Engineer: The target is a bacterial DUF1801 domain-containing protein.

Target sequence: MQTNPKVDEFMDELEHPLKEELQVVRRIILEANPKMTEDIKWGGPTFSYGKNMATLTVRTKKFVHLFFQEGASIKDNSGLLDGDAEHVRVARFHSMEEVEEKKDDLVAVVEEFVRMQEAE

Starting minibinder: MKLSKKEREELAEIFKELLEKARKQADDDEVEEKLDILQLQFEMADPDNVKRPFRIISLLLKVIKKYLQ

Modelled complex:
């Protein structure tokens, strides 16, 4: 797994009570598919394959907040992606235990997103 | 229809001002998350799509009216 130094620097400087959980979620996404890339956009780590998939937002301190701008288009059988908006979905992780419990669901979302981009 | 550069800058300042005031009044994690989502949607919006920025401002005003009076 290769990381983007810009994201590494952002995470090194970040003060967040769930920093370790943020890093694990980041790692899960990047390891789910080696073609996923990361950058800093909109104030947080943003993950992409062809298009932007999701951004880790760091303002909220109570949970890991993963924002999917077009999350409604991603098939998700697990309920990981929450919301009823036309386009936006979010995933939330309140602890390391919850990150571990939802890991396979997150991997499935990443894989579906990549499949969608490759089919386009 | 397309917003001029000046109009886009004015709209962004209106959104930023409303968002800042809303954040100062917010005392609930659910409301804070709604504001975070609206901020990202506004920042990600295509400036050439005149309807989406106004829709997002309208949604912010609804959050303010419902939760932050």

Analyst: All structures and binding outcomes here are computed, not measured.

Engineer: Predict the consequence of the binder substitutions Glu32 to Leu and Tyr67 to Asp for target engagement.

Analyst: Probably stronger engagement, so this becomes the parent sequence. On helix 2, Leu32 brushes target Arg59 and Thr60, where Glu32 had no lasting contact. Position 67, on helix 3, stays off the interface. Binder Asp29 trades its salt bridge with target Lys62 for hydrogen bonds to that loop's backbone. The loop may be held better, but neither substitution can be credited alone.

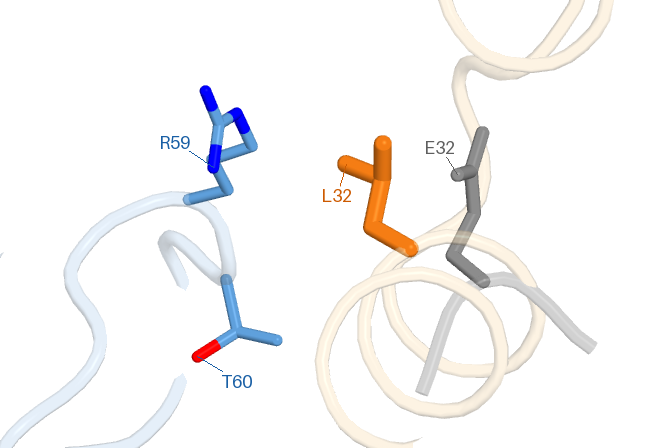
Glu32 to Leu beside target Arg59 and Thr60, with the old side chain gray, the new one orange and target residues blue. Only one of the repeated predictions is pictured each time, with dashes for its possible hydrogen bonds; the text counts only contacts that most of the models share.

Engineer: Do Asp29 to Ala and Leu40 to His, both on helix 2, make a weaker binder?

Analyst: Yes, predicted weaker, so the parent sequence stays. The binder shifts, and Ala29 rests on target Phe63, unable to make aspartate's hydrogen bonds to the Lys61 and Lys62 backbone. His40 keeps leucine's contacts with target Trp42 and Phe67 and adds hydrogen bonds to Gln69 and Glu70, apparently without compensating.

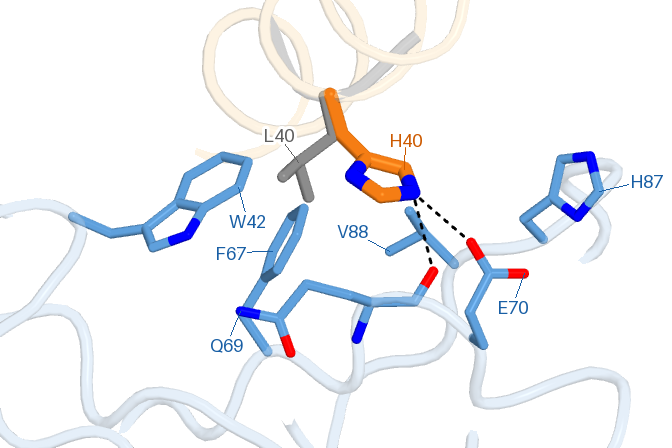
Leu40 to His near target Trp42, Phe67, Gln69 and Glu70, with the old binder laid onto the new pose.

Engineer: Classify Arg23 to Leu for affinity: enhancing, neutral or detrimental?

Analyst: Highly detrimental in the prediction, and it is dropped. Arg23, on helix 1, lies against target Arg59 despite their shared charge. With leucine, no reliable binding arrangement emerges. Arginines can stack, so that contact may be worth more than the repulsion costs.

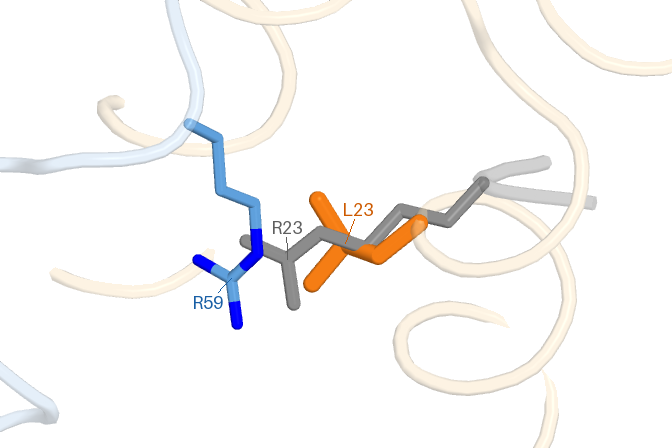
Arg23 to Leu beside target Arg59.

Engineer: What happens to binding with Glu43 to Ile and Arg52 to Ser?

Analyst: It likely falls sharply, so neither is kept. On helix 2, Ile43 lies against target Trp42 just as glutamate did. On helix 3, Ser52 loses arginine's light touch on target Gln69 and His87, while binder Gln41 leaves target Val88. These small changes hardly explain such a drop.

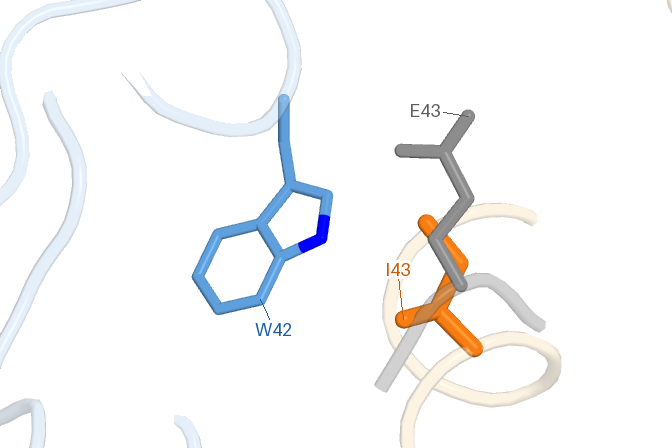
Glu43 to Ile beside target Trp42.

Engineer: Give a verdict on Arg52 to Ser alone: tighter, looser or the same?

Analyst: Looser, as modelled, and it is set aside. Serine seems too short to reach target Gln69 and His87. The loss is milder than in the previous step, suggesting that Ile43 added its own cost.

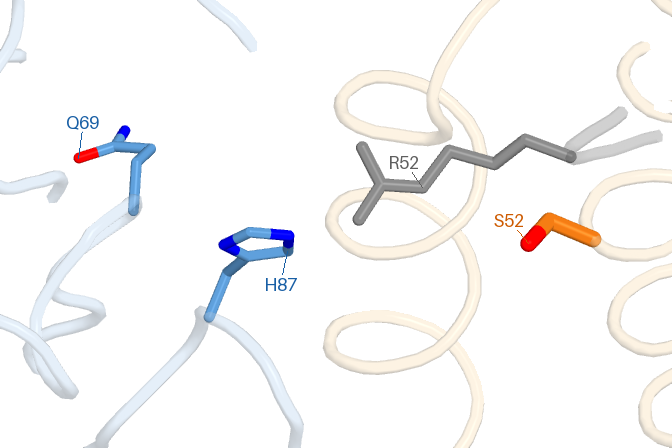
Arg52 to Ser near target Gln69 and His87.

Engineer: Predict how Arg23 to Ala with Arg52 to Lys affects engagement.

Analyst: Probably weaker engagement, leaving the parent sequence unchanged. Ala23 only grazes target Arg59, and Lys52 makes no lasting contact. Binder Leu19 and Leu32 settle against Arg59, but Ile37 and Gln41 lose target Val90 and Val88. Either substitution could be responsible.

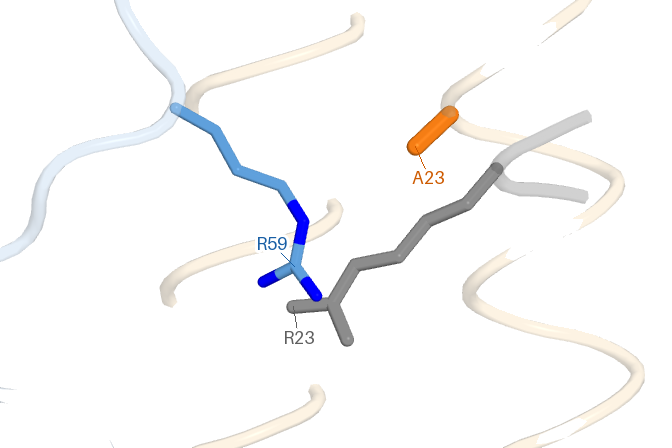
Arg23 to Ala beside target Arg59.

Engineer: Would Ile37 to Leu with Gln39 to Lys weaken binding?

Analyst: Yes, greatly in the prediction, and both are discarded. The binder has no dependable placement. On helix 2, Ile37 had rested on the target's strand residues His65, Phe67 and Val90, which leucine's different branching may fit poorly. Gln39 had skimmed target Arg59, which could repel a lysine.

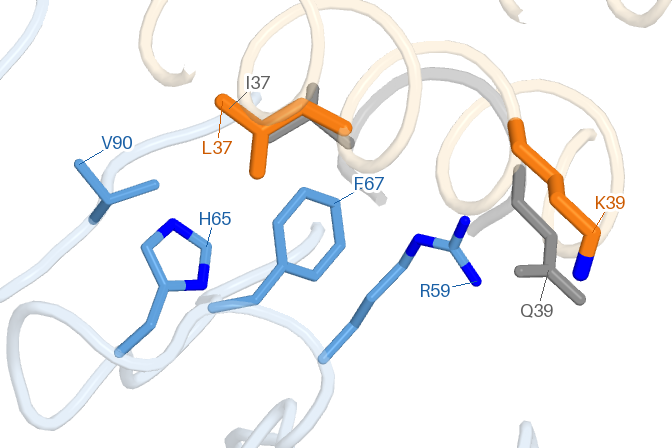
Ile37 to Leu and Gln39 to Lys near target Arg59, His65, Phe67 and Val90.

Engineer: How would you classify Asp36 to Met with Gln41 to Glu, both on helix 2?

Analyst: Enhancing for predicted affinity, giving a new parent sequence. The binder shifts. Asp36 had a hydrogen bond to target Thr57 and a salt bridge with Arg59, whereas Met36 spreads across Trp42, Thr55, Thr57 and Phe67, a surface suited to a flexible nonpolar chain.

Gln41 had rested on target Phe67 and Val88. Glu41 hydrogen-bonds to His87 and to the backbone of Glu86, His87 and Val88, which plausibly outweighs the like charge of Glu86. This step cannot separate the two contributions.

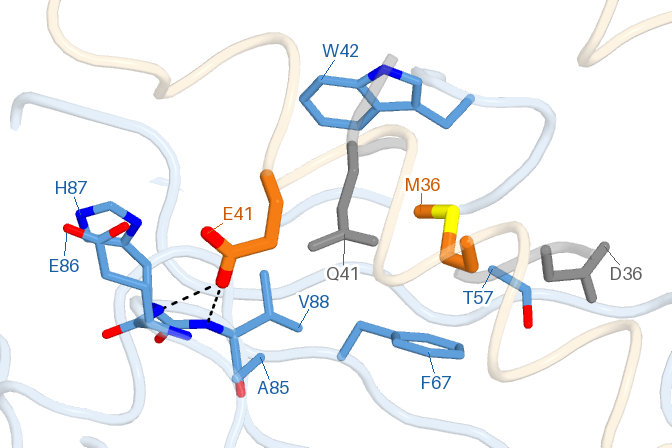
Gln41 to Glu and Asp36 to Met among target Trp42, Thr57, Phe67 and the Ala85 to Val88 loop.

Engineer: What does Lys65 to Glu do to binding?

Analyst: It likely goes up, and this becomes the parent sequence. Neither side chain at this helix 3 position has a lasting target contact, and binder Glu43 even loses a hydrogen bond to target Trp42. The contacts do not explain the gain.

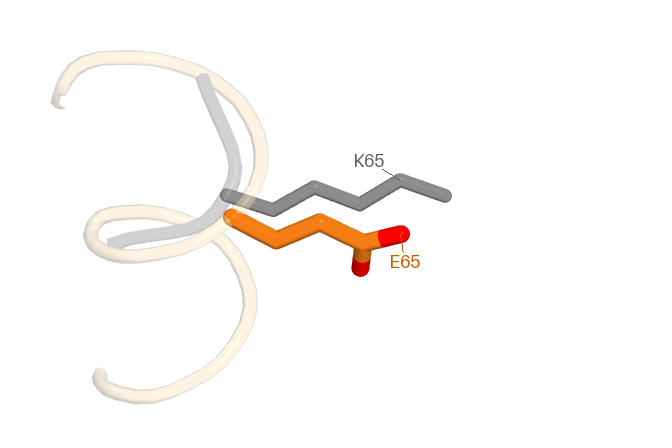
Lys65 to Glu, with no target residue close enough to draw.

Engineer: Your verdict on Asp29 to Met?

Analyst: Far looser by prediction, so aspartate stays. Asp29 now sits against target Thr60 and Phe63, and methionine yields no trustworthy complex. Together with the alanine variant, this suggests that the loop prefers a short, polar neighbor.

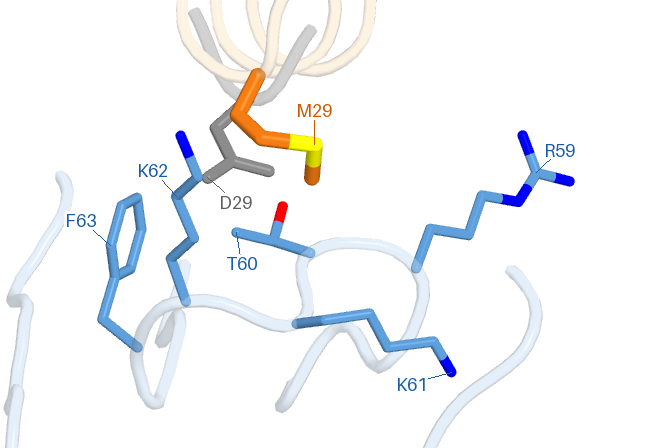
Asp29 to Met beside the target loop from Arg59 to Phe63.

Engineer: Predict the consequence of Leu19 to Phe and Arg23 to Glu, both on helix 1.

Analyst: Probably much weaker engagement, and neither is retained. Position 19 has no lasting contact either way. Glu23 keeps the backbone hydrogen bond that Arg23 now makes to target Arg59 and adds a salt bridge. However, binder Ala26 loses its hydrogen bond to Arg59, Glu33 leaves target Val90, and Met36 leaves target Thr57. Either substitution may disturb the seating of helix 2.

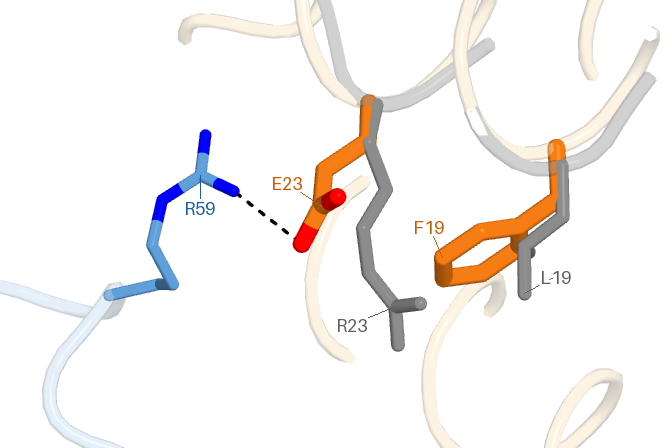
Arg23 to Glu and Leu19 to Phe near target Arg59.

Engineer: Is the Leu40 to Tyr variant a weaker binder?

Analyst: Yes, predicted to be far weaker, so leucine remains. Leu40 nestles among target Trp42, Phe67 and Val88. Tyrosine gives up Trp42, reaches Gln69 and His87, and hydrogen-bonds to Glu70, while binder Glu33 loses target Phe67 and Val90. As with histidine, a polar ring seems to gain outlying contacts at the expense of fit elsewhere.

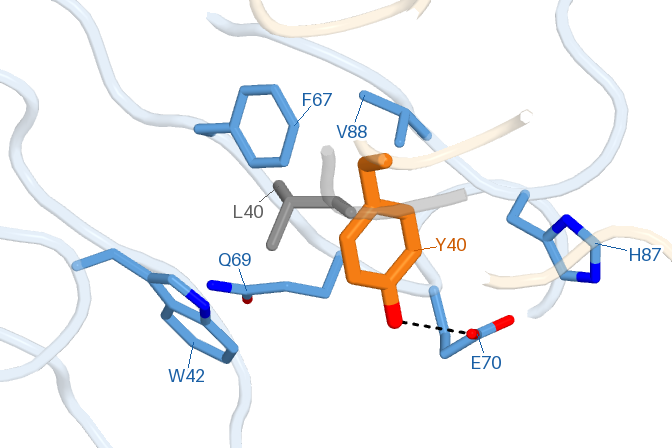
Leu40 to Tyr among target Trp42, Phe67, Gln69, Glu70, His87 and Val88.

Engineer: Classify the effect of Gln39 to Tyr with Glu41 to Lys.

Analyst: Severely detrimental to computed affinity, and both are dropped. No credible binding arrangement appears. Lysine cannot accept the hydrogen bonds Glu41 receives from the target loop around His87, and tyrosine may crowd target Trp42, where Gln39 now rests. Their shares of the loss are unknown.

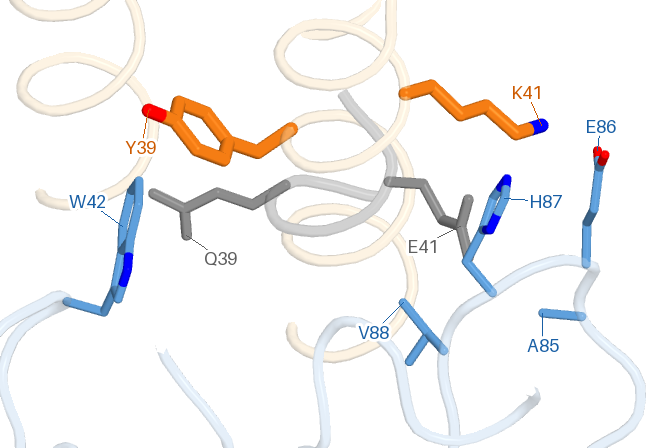
Glu41 to Lys and Gln39 to Tyr near target Trp42 and the Ala85 to Val88 loop.

Engineer: What happens with Glu41 to Asp?

Analyst: Binding likely drops steeply, so glutamate stays. Of the target loop from Ala85 to Val88, aspartate holds only His87. Binder Arg52 also loses the salt bridge it makes with target Glu86 in the parent sequence. The charge is unchanged, so reach appears to matter.

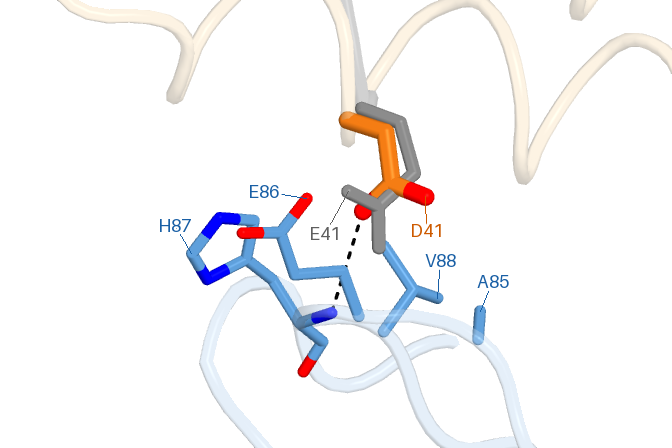
Glu41 to Asp beside target Ala85, Glu86, His87 and Val88.

Engineer: Tighter, looser or the same for Glu33 to Gln with Leu40 to Thr?

Analyst: Much looser, as modelled, and the parent sequence stands. The binder finds no convincing position. On helix 2, Glu33 had a hydrogen bond to target His65 and a salt bridge with Arg92, and neutral glutamine cannot supply the latter. Threonine offers less nonpolar surface to target Trp42 and Phe67. Either loss could matter.

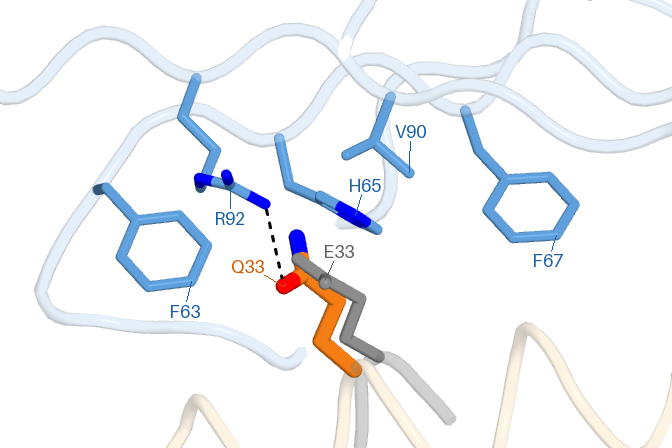
Glu33 to Gln near target Phe63, His65, Phe67, Val90 and Arg92.

Engineer: Predict engagement for Ile37 to Phe with Leu40 to Ile.

Analyst: Probably far weaker, so neither carries forward. The placement is again unreliable. Ile37 and Leu40 both rest on target Phe67 and Val88. Since the replacements are also hydrophobic, shape is the likelier problem, at one position or both.

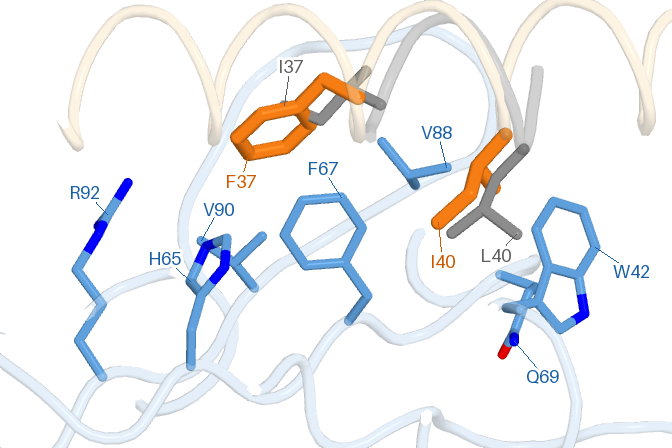
Leu40 to Ile and Ile37 to Phe near target Trp42, Phe67, Val88 and Val90.

Engineer: Do Met44 to Leu and Arg52 to Lys make a weaker binder?

Analyst: Not weaker, just about equivalent in the prediction, and the parent sequence is kept. On helix 2, Leu44 retains methionine's contacts with target Gln69 and His87 but loses Glu70. Lys52 preserves the salt bridge with target Glu86, suggesting that either positive side chain can serve.

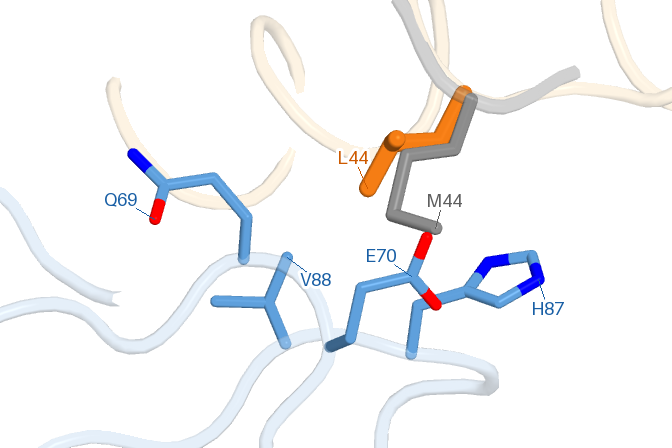
Met44 to Leu near target Gln69, Glu70, His87 and Val88.

Engineer: Which design is best overall?

Analyst: The one carrying Glu32 to Leu, Asp36 to Met, Gln41 to Glu, Lys65 to Glu and Tyr67 to Asp. It is predicted to bind far better than the start, with a confidently modelled interface.

Final sequence: MKLSKKEREELAEIFKELLEKARKQADDDEVLEKLMILQLEFEMADPDNVKRPFRIISLLLKVIEKDLQ

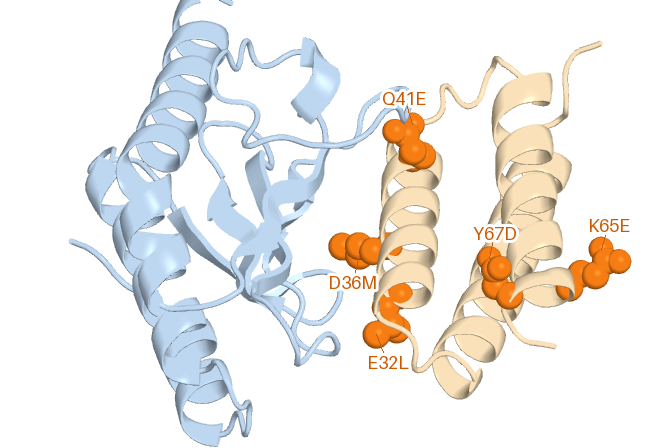
The final complex, with the target pale blue, the binder pale orange and side chains that differ from the start as orange spheres.

Engineer: What does this target want from a binder?

Analyst: The predictions favor a helix that lays nonpolar Met36, Ile37 and Leu40 over target Trp42, Phe67, Val88 and Val90. Polar anchors flank them: binder Glu33 pairs with target His65 and Arg92, and Glu41 reaches the backbone around target His87. At the edges, they favor binder Arg23 and Leu32 near target Arg59, a short polar Asp29, methionine or leucine at 44, and a positive charge at 52 facing target Glu86.

They disfavor polar rings at binder position 40, a shorter acid at 41, methionine at 29 and leucine at 23. Paired substitutions also caution against reshaping Ile37 or neutralizing Glu33. An extra hydrogen bond or salt bridge does not appear to repay a poorer fit of the central helix.